# A nanobody against a helical site on a bacterial GST-domain protein

A helix-borne tryptophan is the most distinctive residue of the site examined here, on a bacterial GST N-terminal domain-containing protein. The binder is a nanobody, and both chains are numbered sequentially, so antibody numbering schemes do not apply. All structures and binding outcomes are computed, and none is measured.

Target: MRLIGMLDSPYVRRVAISAKCLGVPLEHESVSVFRHFEQFQHINPVVKAPTLVLDDGNVLMDSTLIIDYLEALAAPGKSLMPADLGQRVRSLRLIGLALAACEKSVQIYYERNLRPTEIQHAPWVERVEGQLAAAYGMLEQELEKQPLGTDGNLDQAGITVAVAWSFTNLVVPDQVQGKAFPLISAFTAYAEGLEAFVSTPME

Starting nanobody: QVQLQESGGGLVQPGGSLRLSCAASGSLFDIVMMGWYRQAPGKQRELVAAILDDGTILYADSVKGRFTISRDNAKNTVYLQMNSLKPEDTAVYYCTALKSKRYKHYWGQGTQVTVSS

Predicted structure:
Amino acid sequence: MRLIGMLDSPYVRRVAISAKCLGVPLEHESVSVFRHFEQFQHINPVVKAPTLVLDDGNVLMDSTLIIDYLEALAAPGKSLMPADLGQRVRSLRLIGLALAACEKSVQIYYERNLRPTEIQHAPWVERVEGQLAAAYGMLEQELEKQPLGTDGNLDQAGITVAVAWSFTNLVVPDQVQGKAFPLISAFTAYAEGLEAFVSTPME
Amino acid sequence: QVQLQESGGGLVQPGGSLRLSCAASGSLFDIVMMGWYRQAPGKQRELVAAILDDGTILYADSVKGRFTISRDNAKNTVYLQMNSLKPEDTAVYYCTALKSKRYKHYWGQGTQVTVSS
């Protein structure tokens, strides 16, 4: 199976890390939706990263849908999602907040870097910045109630939270300056030192 | 670039103590964490202890109460005091520094700690 996209995308990176944690082998191809548009378009005409190309030629996209497929391939006992329904609900809430933070970080980044300064819409940016702060604020509150474990075991919530935080620091670091989210920051520092993260850099 | 120089590893009997040191040099302005990970043969690298730039300290559950991390900011050095050492603490201990921009870890070359009678 071939994972298509750049690892500086949090969506591509979370798939790559999840596959390592699930013990599912992937070949990674670094193809940019921007710099390699025609090459990506030949693989998937929708030009959406991540794209997973199966050995039979089937094409999957969307990081959450791809991870669902990887979960089905994993050996028994390897799941990154809790079996207990209550803990599964919590994991889904954390993942949803982290994916929203990725989306809002991308929106701020694109506004600042892809639009001329004179046509940037300040009220829109302020709204998106508020949404990003809310997502991380709610994540921080959840970690205050029940921490993400630092015992060497990764689950899908931990992967997605750490990937999201690292991405925000990469593209819009001003949004996270001042240590307003110390529990997310500490967990991400821990997670980024684990083999699955170290071997999957945002490069 | 960040360069990390580890020292203090060696052979020690069970119940003994060691103190690891890691001096950082190079481009240090955006380091947000320094710490120690270890890797035993056939196992994945795991956290031992870390100290963040805001003073937050992380310990692995297996070392809490036995190991103490500290930092000397003037010397850009972190220390790991390891007490009540057990055979299961035997591993290569890696110093690490985390830069904020790409969340990139820089690693020392590792120092061997062996706990054996």
């Amino acid at each position: 199976m071939r994972l298509i996209g750049m690892l500086d995308s949090p969506y591509v990176r979370r798939v790559a890390i999840s596959a390592k944690c699930l013990g599912v082998p992937l070949e990674h191809e670094s193809v940019s939706v921007f710099r390699h548009f025609e090459q990506f378009q030949h693989i998937n005409p929708v030009v959406k990263a991540p794209t997973l190309v199966l050995d039979d030629g089937n094409v999957l996209m969307d990081s959450t849908l791809i991870i669902d497929y990887l979960e089905a391939l994993a050996a028994p006992g390897k799941s990154l999602m809790p079996a207990d329904l209550g803990q599964r609900v919590r994991s889904l809430r954390l993942i949803g907040l982290a994916l929203a933070a990725c989306e809002k970080s991308v929106q701020i980044y694109y506004e600042r870097n892809l639009r001329p300064t004179e046509i940037q819409h300040a009220p829109w940016v302020e709204r998106v910045e508020g949404q990003l702060a809310a997502a991380y604020g709610m994540l921080e509150q959840e970690l205050e109630k029940q921490p993400l474990g630092t015992d060497g075991n990764l689950d899908q919530a931990g992967i997605t939270v750490a990937v999201a935080w690292s991405f925000t620091n990469l593209v819009v670091p001003d949004q996270v300056q001042g240590k307003a989210f110390p529990l997310i920051s500490a967990f991400t520092a821990y997670a980024e030192g684990l083999e699955a993260f170290v071997s999957t850099p945002m490069e | 670039q960040v360069q990390l120089q580890e020292s203090g590893g060696g052979l020690v009997q069970p119940g003994g103590s060691l103190r690891l040191s890691c001096a950082a040099s190079g481009s240090l302005f955006d380091i947000v964490m320094m710490g120690w990970y270890r890797q035993a043969p056939g196992k994945q690298r795991e956290l031992v202890a870390a100290i963040l730039d805001d003073g937050t300290i992380l310990y692995a559950d297996s070392v809490k109460g036995r190991f103490t991390i500290s930092r000397d900011n003037a010397k850009n050095t972190v220390y790991l005091q390891m007490n009540s050492l057990k055979p299961e603490d035997t591993a290569v201990y890696y110093c690490t520094a985390l830069k904020s921009k790409r969340y990139k870890h820089y690693w020392g070359q590792g120092t061997q700690v062996t706990v054996s009678s």

The target's Trp165 lies beside Ser166, Asn169 and Leu170. The site continues along a helical stretch from Pro182 to Gly193, where Ala186, Ala189 and Gly193 offer little side-chain bulk. Each mutant is built on and compared with the template, the best design up to that point. Mutations always refer to the nanobody.

## CDR3 and its surroundings

The first mutant, Lys101Arg with Tyr103Phe, comes out behind in the prediction. In the template, Tyr103 hydrogen-bonds to the target's Trp165 and packs against it and Ser166, Asn169, Thr188 and Glu192. Phenylalanine keeps the packing but lacks the hydroxyl, and the bond disappears. That is a plausible cause, although Arg101 also gives up the lysine's faint contact with the target's Asn169 and Leu170.

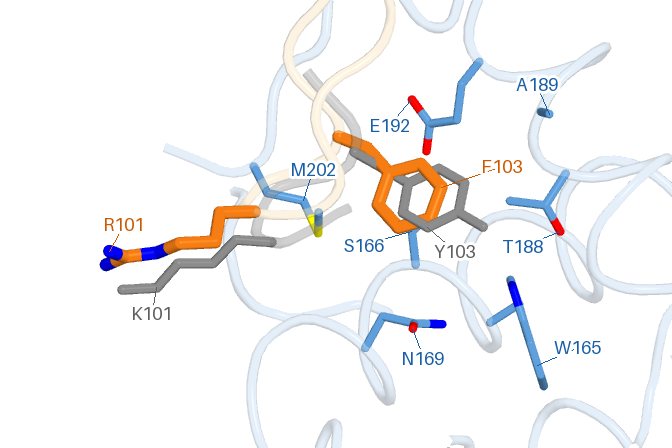
Tyr103Phe and Lys101Arg, with old side chains gray, new ones orange, and target residues including Trp165, Asn169 and Glu192 blue. Only one of the repeated predictions is pictured each time, with dashes for its possible hydrogen bonds; some don't hold up in repeat predictions, and the text doesn't count them.

Asp53Ser with Lys104Arg is predicted to strengthen binding and becomes the template. CDR2 position 53 has no stable target contact in either form, and in CDR3, Arg104 loses the lysine's marginal contact with the target's Glu203. The contacts do not explain the gain.

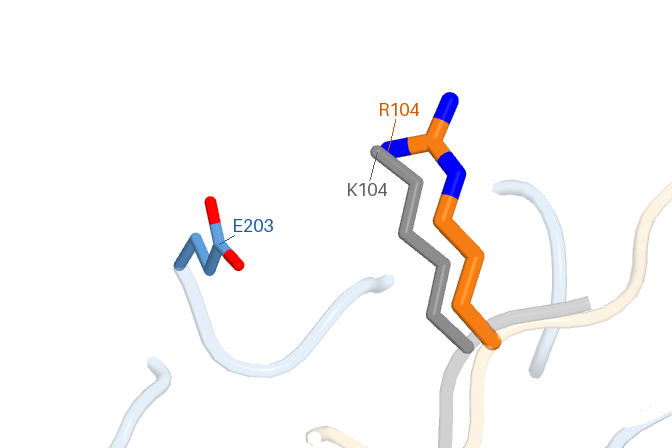
Lys104Arg and the target's Glu203.

Ser100Asn with Arg102Gly is a poorer predicted binder. Arg102 packs against the target's Leu170 and hydrogen-bonds to the Met202 backbone, whereas glycine only grazes these residues and Asn169. Asn100 adds faint contacts with the target's Asn169 and Gln177, and the nanobody's Tyr103 gains a hydrogen bond to Ser185. These additions apparently fail to make up for the arginine's contacts.

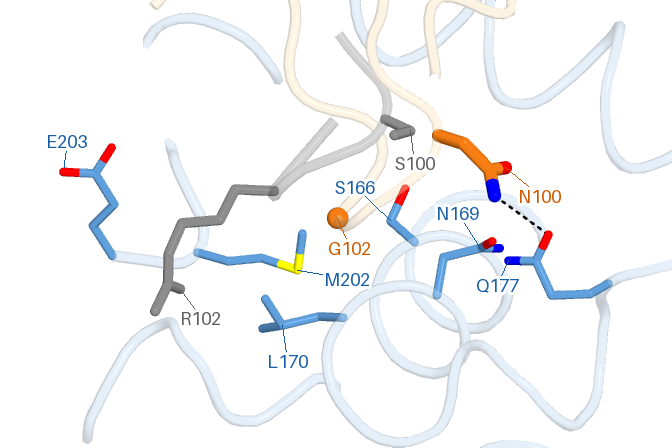
Arg102Gly and Ser100Asn near the target's Asn169, Leu170, Gln177 and Met202.

## CDR1, CDR2 and the helix face

With Asp30Gly and Thr56Ser, predicted affinity is much lower, and the complex cannot be modelled with confidence. Asp30 in CDR1 has no stable target contact, and Thr56 in CDR2 only brushes the target's Ala186. Added loop flexibility could matter, but the contacts offer no clear reason.

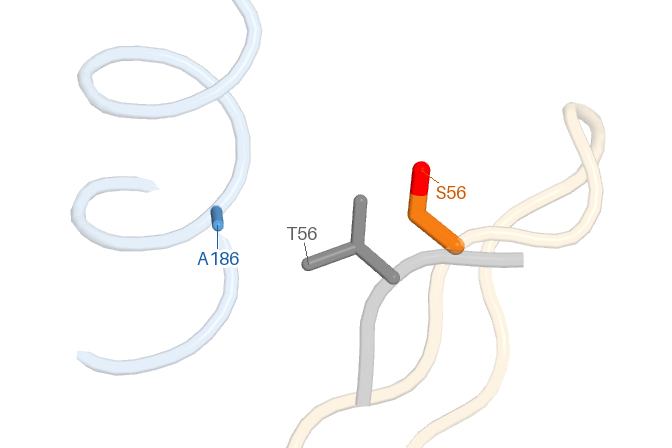
Thr56Ser beside the target's Ala186.

Asp54Gln with Tyr103Thr falls far behind in the prediction and yields no reliable pose. Asp54 sits at the edge of the interface, just reaching the target's Pro182. The likelier cause is Thr103, which has a hydroxyl but is probably too short to reproduce the tyrosine's packing or its bond to the target's Trp165.

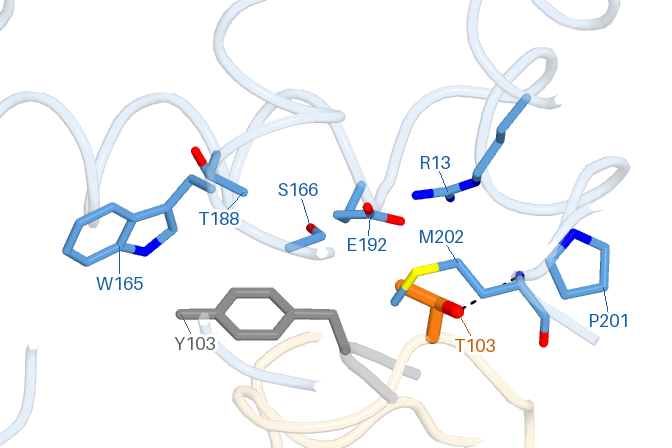
Tyr103Thr among the target's Trp165, Ser166, Thr188 and Glu192.

Val32Ile with Leu52Phe is far inferior by the score. CDR1 position 32 makes no lasting target contact before or after. In CDR2, Phe52 extends the leucine's packing on the target's Ala186 to include Ala189, while the nanobody's Met33 loses its own contact with Ala189. The ring may displace the methionine, but this exchange does not clearly account for so large a drop.

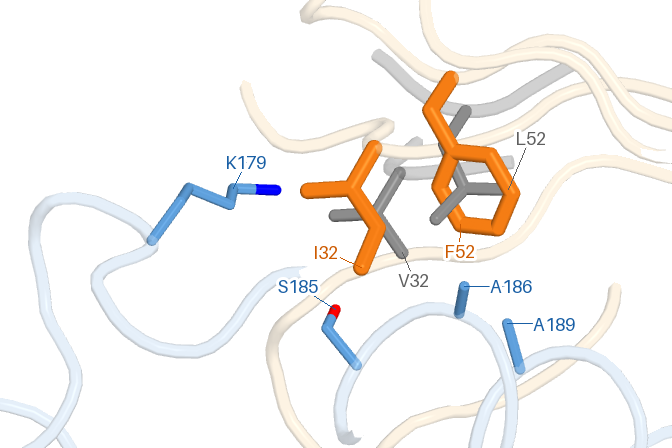
Leu52Phe and Val32Ile, with the target's Ser185, Ala186 and Ala189.

Met33Ile with His105Pro is predicted to weaken binding greatly, leaving the pose uncertain. In the template, Met33 rests on the target's Ala189. His105 in CDR3 hydrogen-bonds to the backbone of the target's Ala189 and Gly193 and packs against Glu192 and Gly193. Proline cannot donate a hydrogen bond and restricts the loop backbone, so it is a likely contributor, though the shorter, branched Ile33 may also fit poorly.

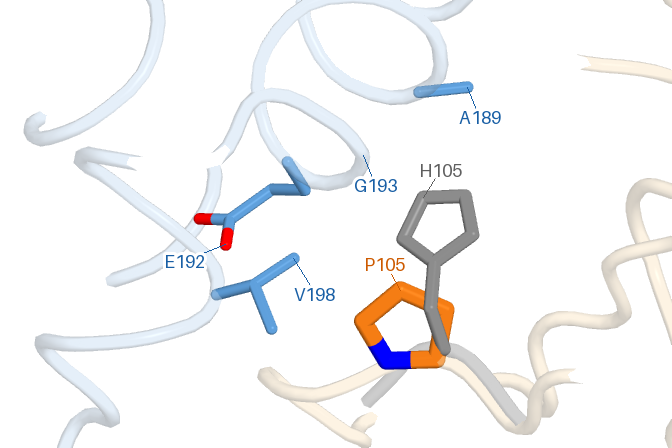
His105Pro laid onto the template's pose, near the target's Ala189, Glu192, Gly193 and Val198.

Leu58Asn with Tyr59Thr is a much poorer predicted binder, with no dependable pose. In CDR2, Leu58 packs on the target's Ala186, and Tyr59 lightly touches Thr150. A polar amide is probably a poor partner for an alanine methyl group, but the simultaneous loss of the aromatic ring prevents firm attribution.

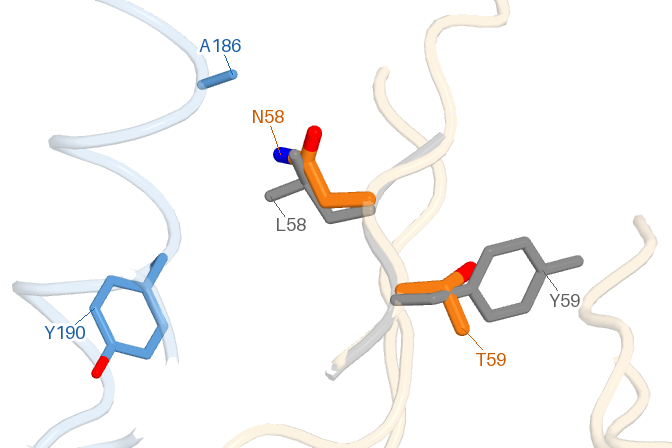
Leu58Asn and Tyr59Thr laid onto the template's pose, beside the target's Ala186 and Tyr190.

## Side chains facing Trp165, Ala186 and Ala189

Leu52Phe with Tyr103Asp comes out far behind, and the prediction finds no trustworthy arrangement of the chains. Phe52 enlarges the side chain over the target's Ala186. Asp103 replaces the ring at Trp165 with a short carboxylate, which would lose packing and bring negative charge near the target's Glu192.

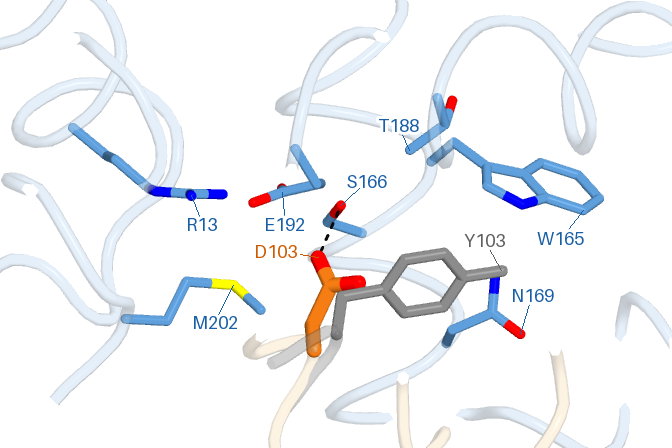
Tyr103Asp with the target's Trp165, Asn169, Thr188 and Glu192.

Predicted affinity is also much lower for Leu98Gln with Tyr103Asp, again without a credible pose. Besides removing the tyrosine, this mutant puts a polar group where CDR3's Leu98 packs on the target's Ala189. The two aspartate mutants together suggest that position 103 needs its ring, although neither isolates that change.

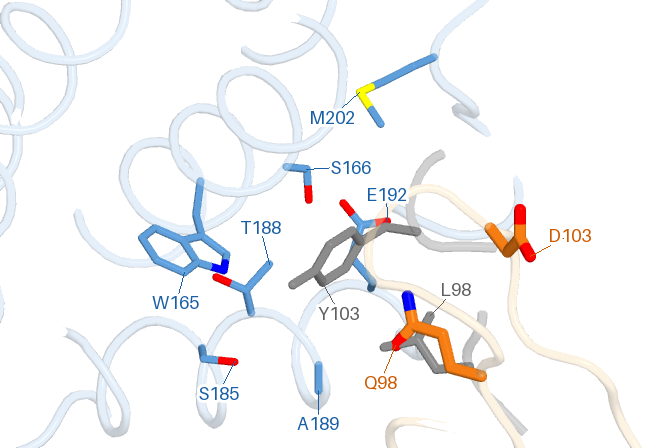
Tyr103Asp and Leu98Gln near the target's Trp165, Ala189 and Glu192.

Leu52Phe with Tyr59Phe is far inferior by the score and cannot be placed reliably. The template's Leu52 packs on the target's Ala186, while Tyr59, which loses only its hydroxyl, is marginal at Thr150. Phe52 may be hard to accommodate among these neighbours, but the contacts leave the cause open.

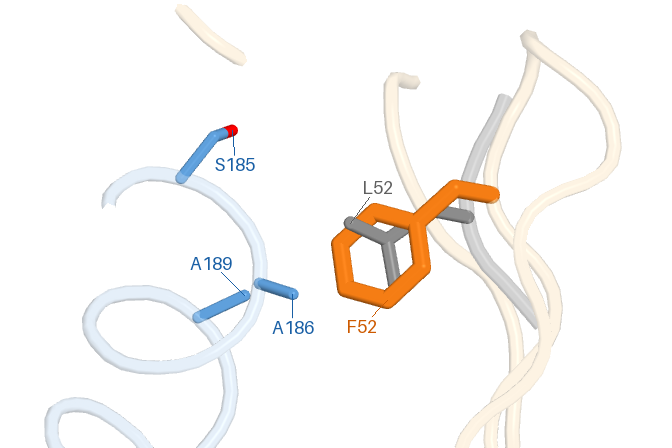
Leu52Phe facing the target's Ser185, Ala186 and Ala189.

Leu58Val with Leu98Ile is predicted to weaken binding sharply, and no well-defined complex emerges. The leucines pack on the target's Ala186 and Ala189, respectively. Both replacements are hydrophobic but branch closer to the backbone, suggesting that reach and shape matter against such small partners.

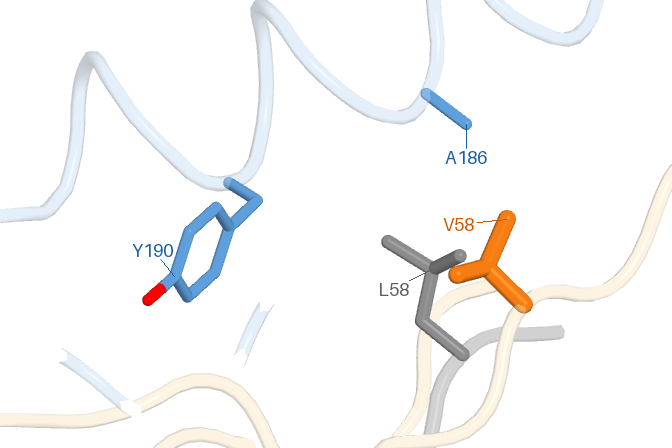
Leu58Val near the target's Ala186 and Tyr190.

## The Asn169 and Leu170 edge

Lys101Arg with Arg102Gly comes out ahead in the prediction and is carried forward. Arg101 packs on the target's Leu170, where the template's lysine makes no stable contact. Gly102 gives up the arginine's contacts with Leu170 and Met202 but forms a backbone-to-backbone hydrogen bond with the target's Asn169. The nanobody's Tyr103 trades packing on Glu192 for Ala189 and gains a bond to Ser185, while framework Tyr37 gains one to the Ala189 backbone.

Each mutation appears earlier in a losing pair. Together they seem complementary: Arg101 takes over the cover of Leu170, and glycine may let the loop approach more closely.

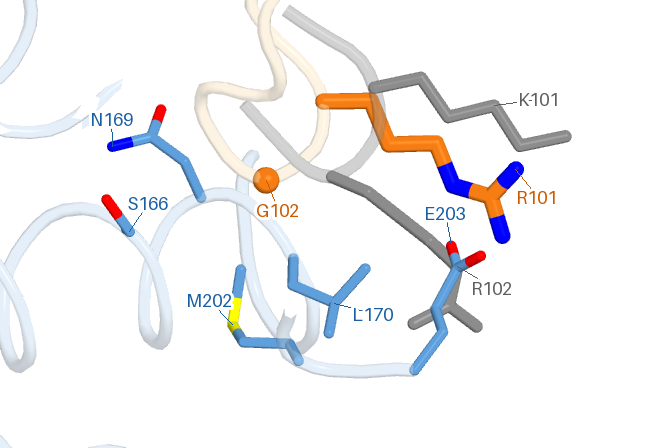
Arg102Gly and Lys101Arg beside the target's Asn169, Leu170 and Met202.

## CDR2 from Pro182 to Tyr190

Leu52Phe with Leu58Met is a better predicted binder and becomes the template. Phe52 covers the target's Ala186 and Ala189, where leucine reaches only Ala186. Leu58 by now only skims the target's Ala186 and Tyr190, and methionine keeps these light contacts while adding one with Thr150. Since Phe52 accompanies large losses in earlier mutants, its effect appears to depend on context. Flexible Met58 or the altered CDR3 may accommodate it.

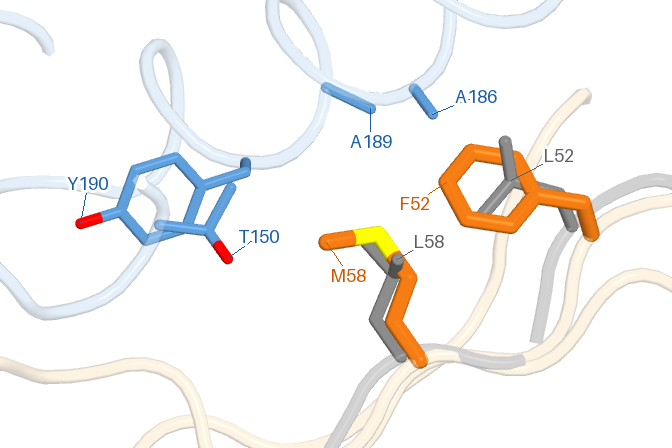
Leu52Phe and Leu58Met with the target's Thr150, Ala186, Ala189 and Tyr190.

With Phe29Ser and Thr56Arg, predicted affinity is higher, and both mutations are retained. Thr56 has no stable contact in this template, but the longer arginine packs against the target's Pro182 and hydrogen-bonds to its backbone. CDR1 position 29 makes no persistent contact in either form, so Arg56 is the likelier, though unproven, source of the gain.

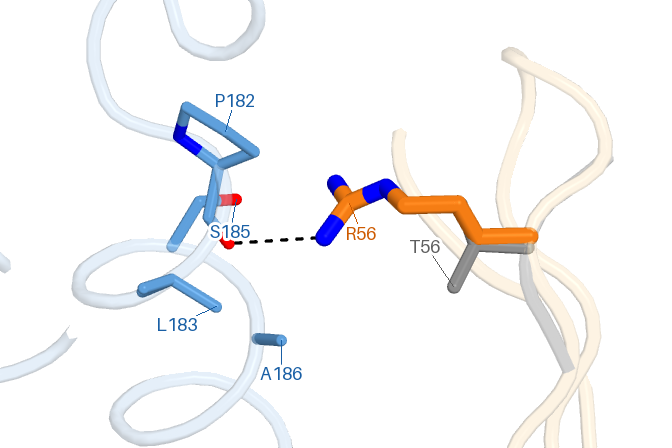
Thr56Arg near the target's Pro182, Leu183, Ser185 and Ala186.

Phe52Tyr with Leu98Ile falls far behind in the prediction, with no convincing pose. In the template, Phe52 covers the target's Ala186 and Ala189, and Leu98 also packs on Ala189. The added hydroxyl may lack room or a partner. However, Leu98Ile also appears in an earlier large loss and could be responsible.

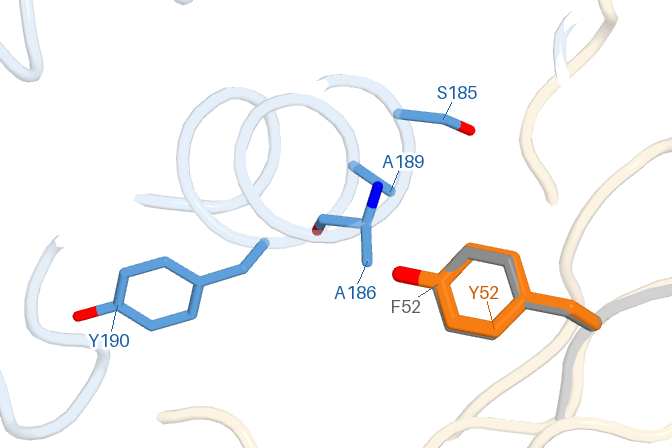
Phe52Tyr laid onto the template's pose, facing the target's Ser185, Ala186, Ala189 and Tyr190.

## The resulting interface

The best design is the template that acquires Phe29Ser and Thr56Arg. It also carries Leu52Phe, Asp53Ser, Leu58Met, Lys101Arg, Arg102Gly and Lys104Arg. It is a far better predicted binder than the starting nanobody, and its interface is modelled with confidence.

Final nanobody: QVQLQESGGGLVQPGGSLRLSCAASGSLSDIVMMGWYRQAPGKQRELVAAIFSDGRIMYADSVKGRFTISRDNAKNTVYLQMNSLKPEDTAVYYCTALKSRGYRHYWGQGTQVTVSS

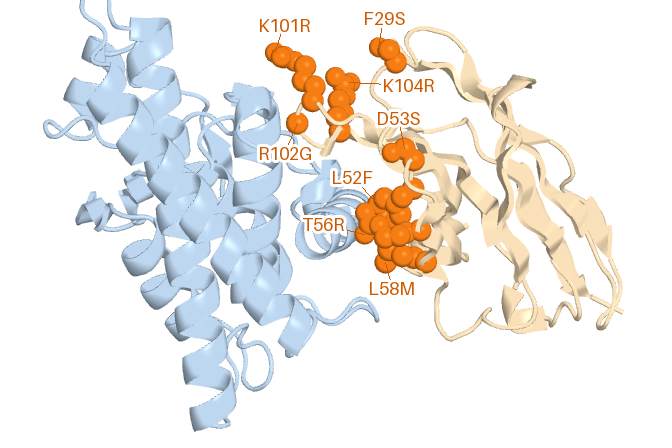
The final complex, with the target pale blue, the nanobody pale orange, and side chains that differ from the start as orange spheres.

## What the target favors

The predictions favor tyrosine at nanobody position 103, where a ring packs against the target's Trp165 and its neighbours and the side chain hydrogen-bonds to Trp165 and Ser185. Next to it, they favor Arg101 and Gly102 as a pair, covering the target's Leu170 and meeting the Asn169 backbone.

Along the helix, the models favor closely fitted hydrophobic side chains: Leu98 on the target's Ala189, and Phe52 over Ala186 and Ala189 when accompanied by Met58 and the altered CDR3. Met58 packs on the target's Thr150 in the final model. Accessible target backbone takes hydrogen bonds from Arg56 at Pro182, His105 at Ala189 and Gly193, and Tyr37 at Ala189 and Tyr190. The unmutated framework residues Leu47 and Trp107 add packing on Tyr190 and on Gly193 and Val198, respectively.

The predictions disfavor mutants that replace Tyr103 or Tyr59, put proline at 105 or tyrosine at 52, or place polar or β-branched side chains at 58 or 98. Because every mutant carries paired changes, these preferences apply most securely to the combinations modelled.